Interviewer: The target is a BolA-like protein from Rhynchospora.

Target sequence: MGVTKEEVETTLTSALKPTHLEVIDTSGGCGASFEVEIVSEQFEGKRLLERHRLVNTALAEQMKQIHALSIKKALTPAQWKPEDKPQE

Starting minibinder: SMSKEELKRELARRSKDPELLELAFEFVDEVDDERVPKIVLKYLSAARESAEEMGVDEEEFEELAWYVLNYFAERQGYKSFKEFVEALKKAKAQ

Predicted starting complex, target first:
């Protein structure tokens, strides 16, 4: 079970250098399931599918132990508009 | 908790690709663990949200939807989501 939220965060920060990153453990803290929101300049010019591939590739080692990881946002900083705050 | 019928309705709200939905419905029917079909719904829900956040059209969404389901299946040791579902059907037939 041992993948932590912090390990996911550290790995994605290293690989994709996001300007915004949110990782939520959706398995009650067991490290089995995560949701990711990520904003990175490295997504520039890439189709949505390619952005998802970049995230999954960066986490390839962690994915051996994670049951599920879903990506809710994969945007460039230009696409990310904090002043247009999402309704939650 | 969600019934199989409710899971299928929620899946149908996320995708309009008939082949994808047929496989997803079969997956819901064939899996005994209630938590596993919820993973498929979670993947499709996140893919839909990601597509909406980026403003892509339905064709690009369905491409992503197939990718996330196939990736999930590959993590389980299968070549595709279709092959994963087919293997589950064979296992239950024995």
């Amino acid at each position: 079970m041992g993948v932590t939220k912090e390990e996911v965060e550290t790995t994605l920060t290293s690989a994709l250098k996001p300007t915004h990153l949110e990782v939520i453990d959706t398995s009650g803290g067991c490290g089995a399931s995560f949701e990711v929101e990520i904003v990175s300049e490295q997504f520039e010019g890439k189709r949505l599918l390619e952005r998802h591939r970049l995230v999954n590739t960066a986490l390839a080692e962690q994915m051996k132990q994670i049951h599920a990881l879903s990506i809710k946002k994969a945007l460039t900083p230009a696409q990310w508009k904090p002043e247009d705050k999402p309704q939650e | 908790s969600m019934s199989k019928e409710e899971l299928k309705r929620e899946l149908a709200r996320r995708s309009k690709d008939p082949e994808l939905l047929e496989l997803a419905f079969e997956f819901v029917d064939e899996v005994d663990d209630e938590r596993v079909p919820k993973i498929v719904l979670k993947y499709l829900s996140a893919a839909r949200e990601s597509a909406e956040e980026m403003g892509v059209d339905e064709e690009e969404f369905e491409e992503l939807a197939w990718y996330v389901l196939n990736y999930f299946a590959e993590r389980q040791g299968y070549k595709s989501f279709k092959e994963f579902v087919e293997a589950l059907k064979k296992a239950k037939a024995q």

Designer: All structures and outcomes here are computed from predictions of the binding interface, and none is measured.

Interviewer: The first step puts Y43E in the binder's helix 3 and K82E in helix 5. What happens?

Designer: It gives a predicted loss. Binder Y43 lies against target A68, L69 and S70 and hydrogen-bonds to the L69 backbone, whereas the smaller, charged glutamate only grazes that strand here. Binder S50 also loses touch with target L48. Position 82 has no stable target contact either way. The thinner packing may matter in this combination, but neither substitution is tested alone.

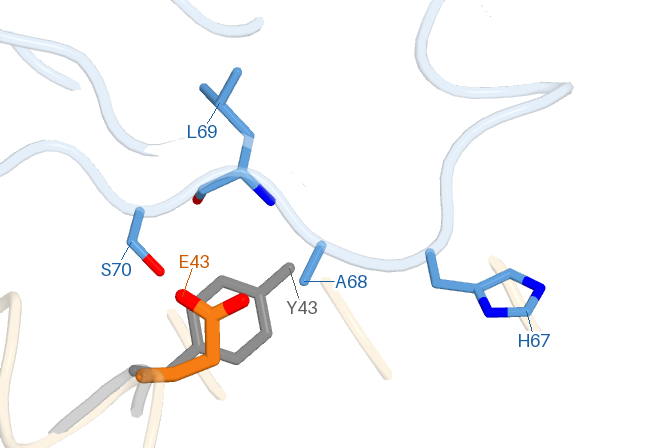
Y43E is shown with the old side chain in gray, the new one in orange, and target H67, A68, L69 and S70 in blue. Each close-up shows one of several predicted models, with close polar atoms joined by dashes; only those that persist from model to model count as bonds in the text.

Interviewer: What about E34W, in helix 3, with K82E?

Designer: The predicted loss is large, and the binder can no longer be placed reliably on the target. Neither original residue has a lasting contact across the interface, so the contacts don't explain it.

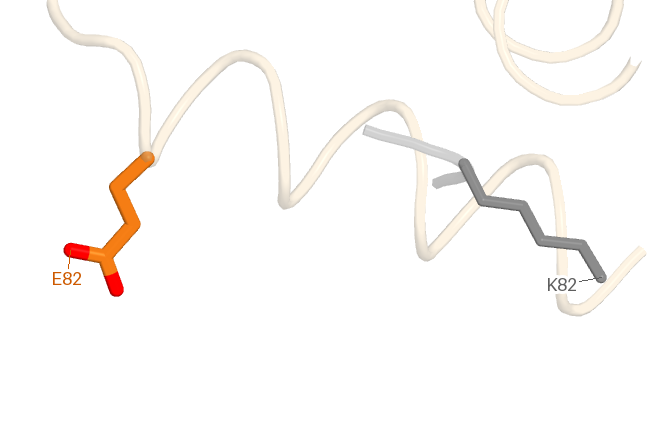
K82E is shown with the variant laid onto the earlier pose, with no target residue near enough to draw.

Interviewer: And S50A in helix 3 with R75Q in helix 4?

Designer: That brings a large predicted loss, with no dependable pose. Binder S50 touches target L48, hydrogen-bonds to H52 and shares a backbone hydrogen bond with K72. Binder R75 rests on target M63 and bonds to its backbone. Alanine lacks serine's hydroxyl, and glutamine is shorter than arginine and uncharged, so either could remove a polar anchor.

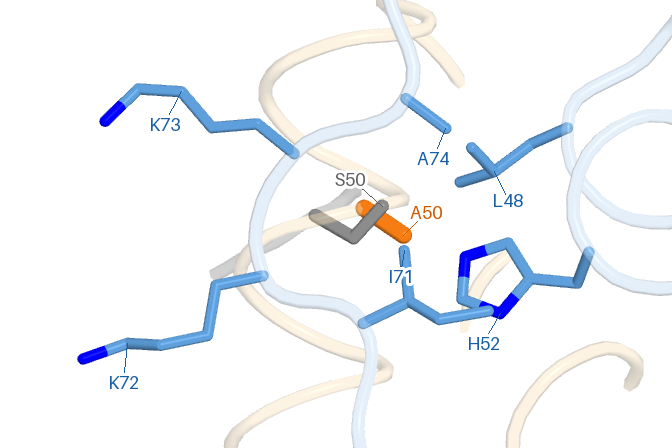
S50A is overlaid on the earlier pose near target L48, H52 and K72.

Interviewer: How do A46D and E60L fare?

Designer: They produce a large predicted loss and leave the binding position uncertain. Binder A46, in helix 3, sits against target S70, while binder E60, in helix 4, meets target R47 and hydrogen-bonds to the L48 backbone. Aspartate may be hard to accommodate where a methyl group fits, and leucine's side chain cannot make that hydrogen bond.

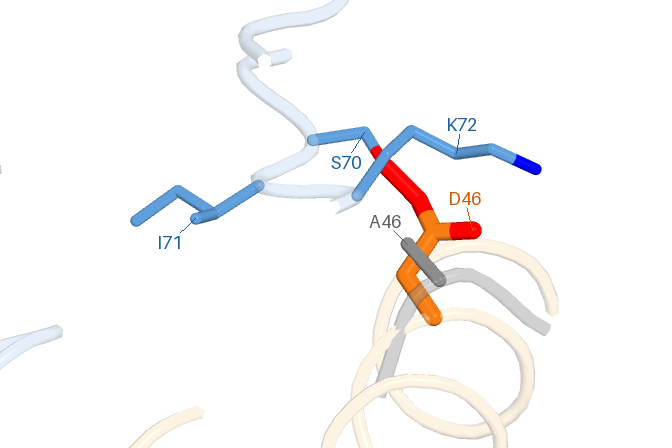
A46D is shown beside target S70, I71 and K72.

Interviewer: What comes of A46W with A51F?

Designer: Another large predicted loss, without a trustworthy pose. Binder A46 contacts target S70, and binder A51 just brushes target L48. Replacing both methyl groups with aromatic rings plausibly crowds helix 3 against the target or disturbs the binder's own packing.

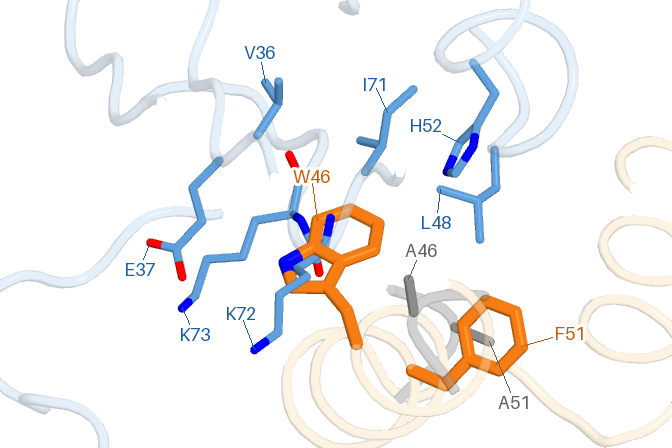
A46W and A51F are overlaid on the earlier pose near target E37, L48, H52 and K72.

Interviewer: The next step pairs K42L with E53R.

Designer: The result is a large predicted loss. Binder K42 hydrogen-bonds to target T26 and S33 and leans on E35, but leucine, with no amino group, keeps no stable contact. Farther along helix 3, binder E53 lies against target K73, and arginine puts a positive charge near that lysine. Both the missing bonds and repulsion could contribute.

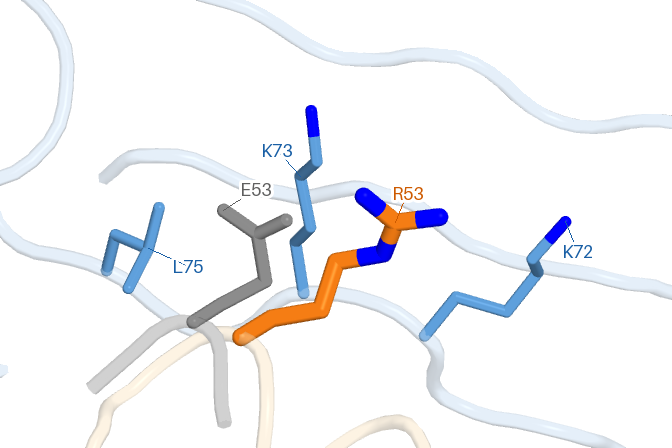
E53R is shown with target K72, K73 and L75.

Interviewer: What do I39Q and S50E do?

Designer: They cause a large predicted loss, and no reliable complex emerges. Binder I39 only skims target A68, whereas binder S50 sits among target L48, H52 and K72. A longer, charged glutamate may not fit the serine's place, though the glutamine could share the blame.

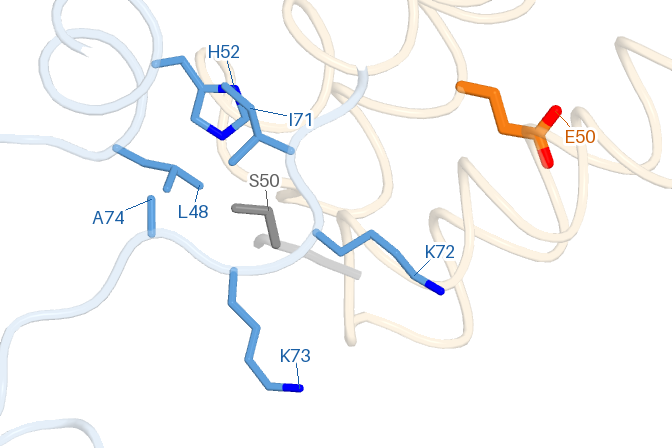
S50E is overlaid on the earlier pose among target L48, H52 and K72.

Interviewer: How about V40I together with Y43E?

Designer: This is a predicted gain, and both substitutions enter the parent sequence. Binder E43 keeps the tyrosine's contact with target L69 and the hydrogen bond to its backbone, while giving up A68 and S70. Binder S50 trades packing against target L48 for K72, and binder M54 reaches target L75. Position 40 makes no lasting target contact. Since Y43E loses alongside K82E, the slightly larger isoleucine may help seat helix 3, but that is an inference.

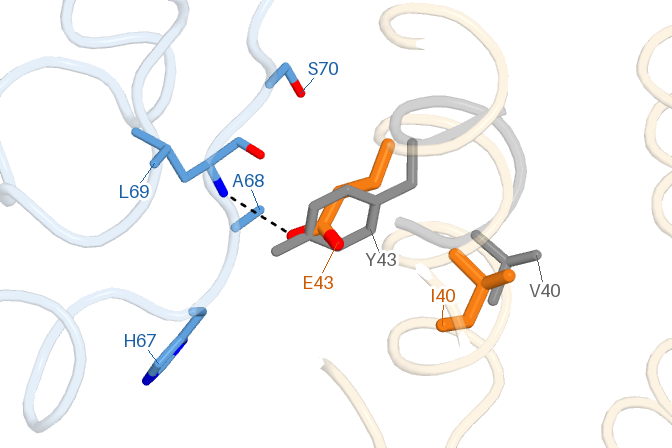
Y43E and V40I are shown with target H67, A68, L69 and S70.

Interviewer: From that parent sequence, what follows from A46L and A51S?

Designer: A predicted loss. Binder L46 touches target S70 and K72 as alanine does, and position 51 still only grazes target L48. Nearby, binder E43 shifts from target L69 to S70, and binder K42 loses its bond to target S33 while gaining a salt bridge with E35. Leucine's bulk may nudge the helix along the target's strands.

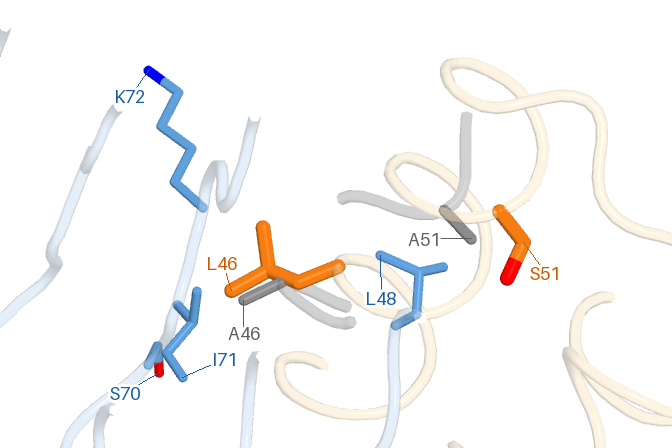
A46L and A51S are shown near target L48, S70, I71 and K72.

Interviewer: And E34L with E43K?

Designer: The prediction is a large loss, with no convincing placement. Binder E34 has no regular target partner, but binder E43 hydrogen-bonds to the backbone of target L69. Lysine reverses the charge and its side chain cannot accept a hydrogen bond, as both glutamate and tyrosine can. Position 34 may matter too, since both steps that alter it lose the pose.

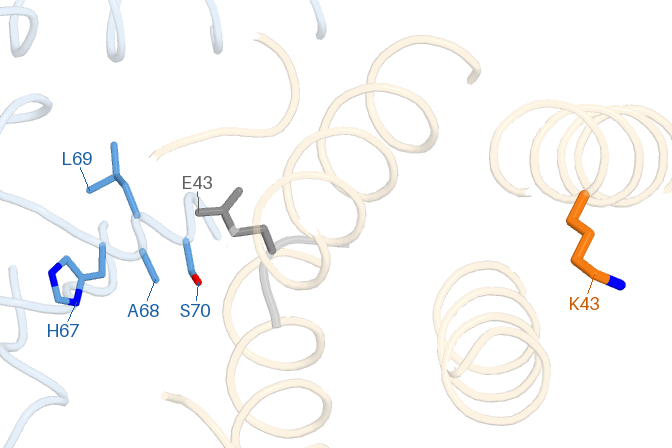
E43K is overlaid on the earlier pose beside target H67, A68, L69 and S70.

Interviewer: Where do E49W and R75F lead?

Designer: To a large predicted loss. Binder W49 still touches target K72 but cannot form glutamate's salt bridge, and removing the negative charge near target E37 evidently doesn't rescue the pair. Binder F75 stays on target M63 without arginine's hydrogen bond to the I66 backbone. Binder S50 also loses its bond to target H52. The rings seem to preserve contact at the expense of polar pairing.

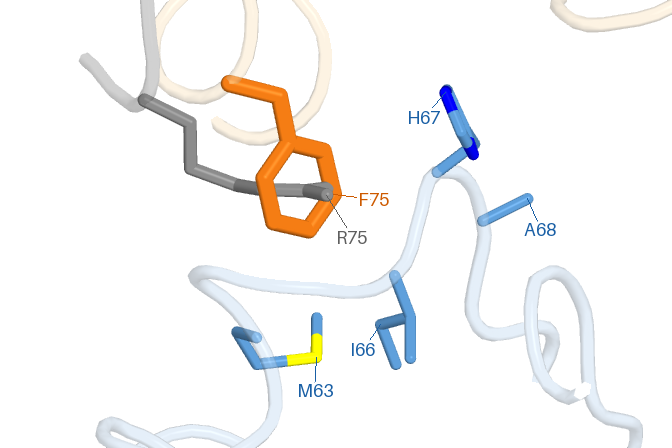
R75F is shown with target M63, I66, H67 and A68.

Interviewer: What if the substitutions are E49D and E53K?

Designer: That step is a predicted loss. Aspartate keeps the charge at binder position 49 but is one carbon shorter, and the salt bridge to target K72 disappears, suggesting that reach matters. Binder K53 still lies against target K73, now positive beside positive. The bond from binder S50 to target H52 goes as well.

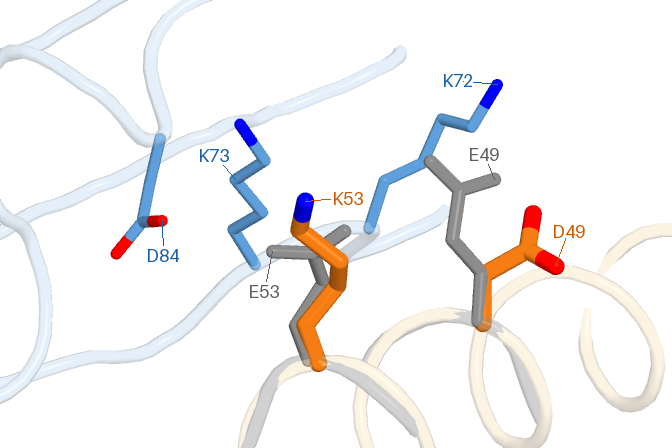
E53K and E49D are shown near target K72, K73 and D84.

Interviewer: In helix 4, what is the effect of E60Q and E63D?

Designer: The prediction is essentially unchanged, so the parent sequence stays. Binder Q60 loses the hydrogen bond to the backbone of target L48, and binder D63 loses the salt bridge with target R47. Both now only skim the surface, which suggests those polar contacts are dispensable.

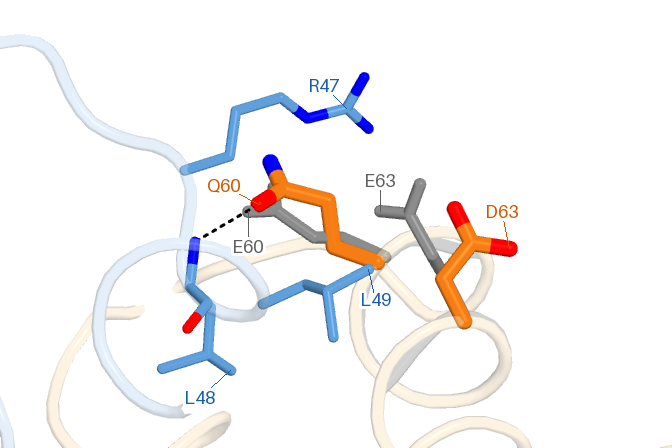
E60Q and E63D are shown beside target R47, L48 and L49.

Interviewer: How does V36L do with K82E?

Designer: It yields a predicted gain, and the pair is carried into the parent sequence. Neither position has a stable target contact before or after. Binder E53 stops packing against target K73 and is no longer near the like-charged D84, while binder R75 loses its bond to the backbone of target I66. These shifts don't clearly explain the gain, which might arise within the binder, where leucine suits a helix better than valine.

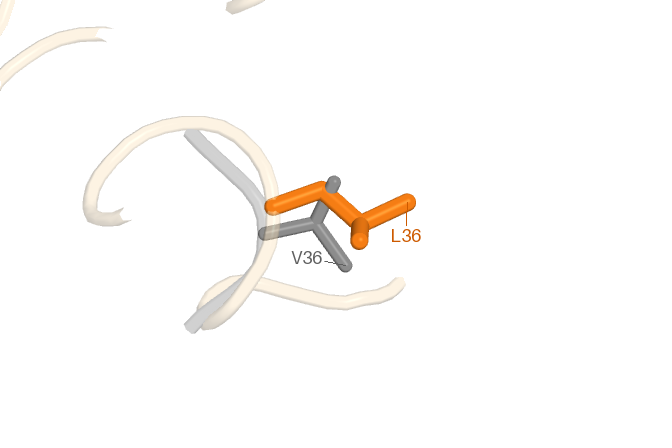
V36L is shown with no target residue close enough to draw.

Interviewer: What about A46F and R75W on this parent sequence?

Designer: A large predicted loss results, although both rings touch more of the target. Binder F46 adds target E35 and I71, and binder W75 spreads over target I66 through L69 but lacks arginine's bond to the H67 backbone. Meanwhile binder K42 and E43 lose their hydrogen bonds to target T26, S33 and L69, pairing with E35 and S70 instead. The extra bulk appears to displace better interactions.

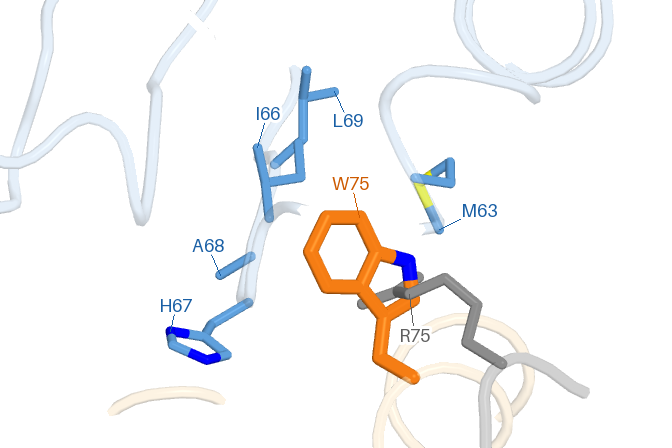
R75W is shown against target M63, I66, H67, A68 and L69.

Interviewer: And K42E combined with S50E?

Designer: Here the predicted loss is large, and the pose is unresolved. Binder K42 can donate hydrogen bonds to target T26 and S33, which glutamate's side chain cannot, and the new charge may repel target E35. Binder S50, bonded to target H52 and K72, again gives way to a residue that may be too long.

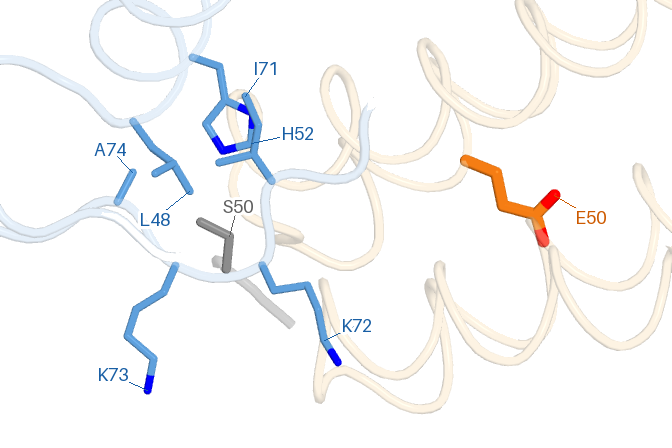
S50E is laid onto the earlier pose near target H52, I71 and K72.

Interviewer: How do A46N and E60Y turn out?

Designer: As a large predicted loss, despite new hydrogen bonds. Binder N46 bonds to target E35 and S70, and binder Y60 keeps the bond to the backbone of target L48 and adds one to L49. However, binder K42 lets go of target T26 and S33, and binder E43 loses its bond to target L69. Even a modest enlargement at position 46 may unseat its neighbors.

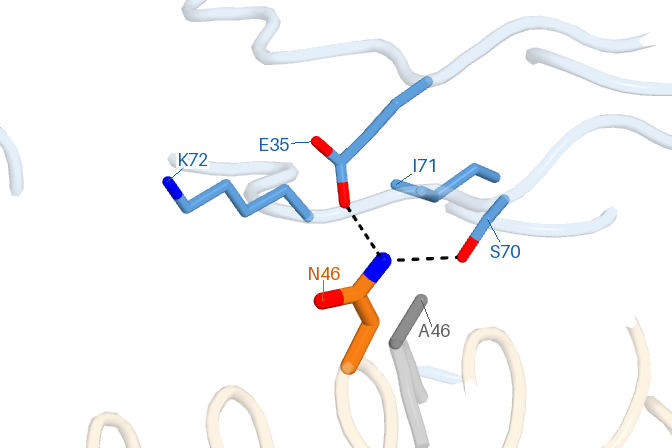
A46N is shown with target E35, S70, I71 and K72.

Interviewer: What happens with A51E and M54R?

Designer: They give a large predicted loss. Binder M54 nestles against target L48, R51 and L75, whereas arginine retains only L75. A positive charge probably suits that patch of two leucines and an arginine poorly. Binder E51 loses alanine's faint contact with target L48, and binder K42 again loses both hydrogen bonds.

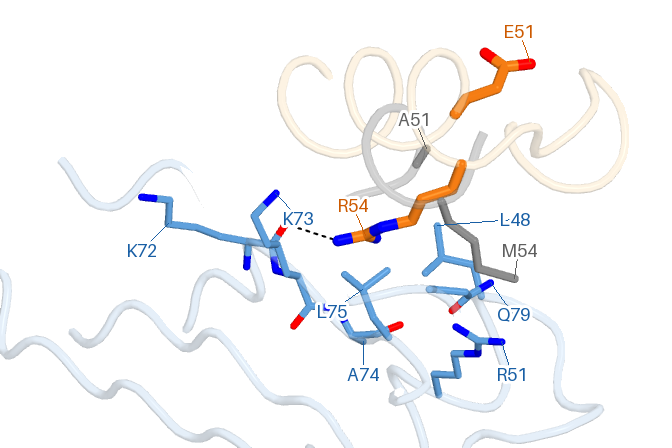
M54R and A51E are shown near target L48, R51 and L75.

Interviewer: And A46D with E53W?

Designer: That is a large predicted loss, with the binder in a different pose. Binder D46 hydrogen-bonds to target S70 and the I71 backbone. Binder W53 gives up glutamate's salt bridge with target K73, lying instead across K73, L75, W80 and P82 and bonding to the Q79 backbone. Those contacts belong to another arrangement and apparently don't compensate.

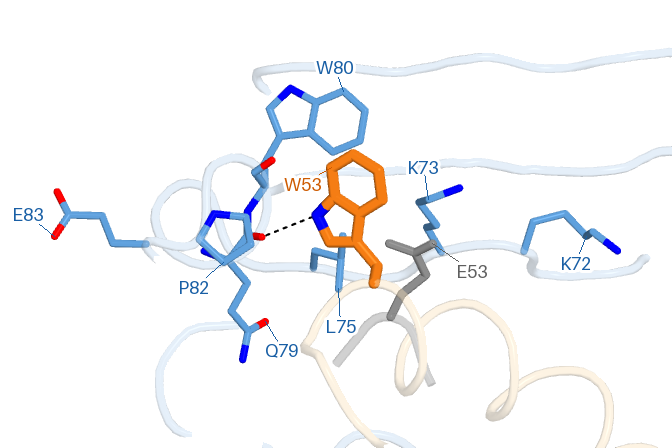
E53W is shown among target K73, L75, Q79, W80 and P82.

Interviewer: Which design is best overall?

Designer: The one carrying V36L, V40I, Y43E and K82E, a large predicted gain over the start with a confidently modelled interface.

Final sequence: SMSKEELKRELARRSKDPELLELAFEFVDEVDDERLPKIILKELSAARESAEEMGVDEEEFEELAWYVLNYFAERQGYKSFEEFVEALKKAKAQ

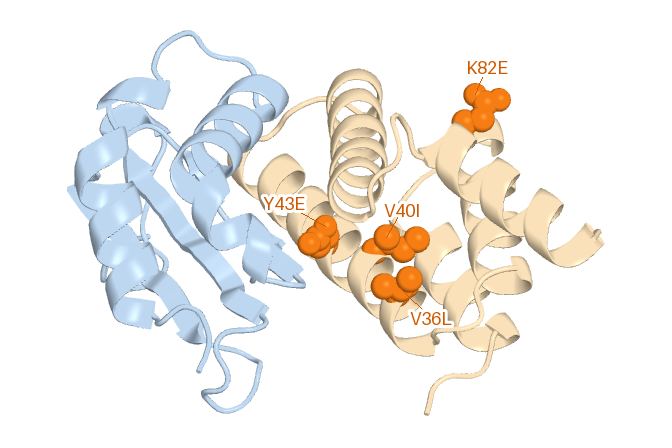
The final complex shows the target in pale blue and the binder in pale orange, with V36L, V40I, Y43E and K82E as orange spheres.

Interviewer: What does this target want from a binder?

Designer: Substitutions come in pairs, so individual preferences are inferred. Along binder helix 3, the predictions favor lysine at 42 for target T26 and S33, a hydrogen-bond acceptor at 43 for the target's L69 backbone, a small alanine at 46 against target S70, and serine at 50 for target H52. They also favor glutamates at 49 and 53 for target K72 and K73, and a flexible hydrophobic methionine at 54 between target L48 and L75.

On helix 4, they favor arginine at 75, which touches target M63 and bonds to nearby backbone. Binder L64, Y67 and Y71 cover the target helix from L48 to N56 but are never varied, while 60 and 63 tolerate conservative changes. Both gains include a subtle hydrophobic substitution outside the contact surface, at 36 or 40.

The predictions disfavor enlarging binder A46, replacing S50, reversing the charges along helix 3, and swapping polar anchors for aromatic rings, even when the rings touch more of the target.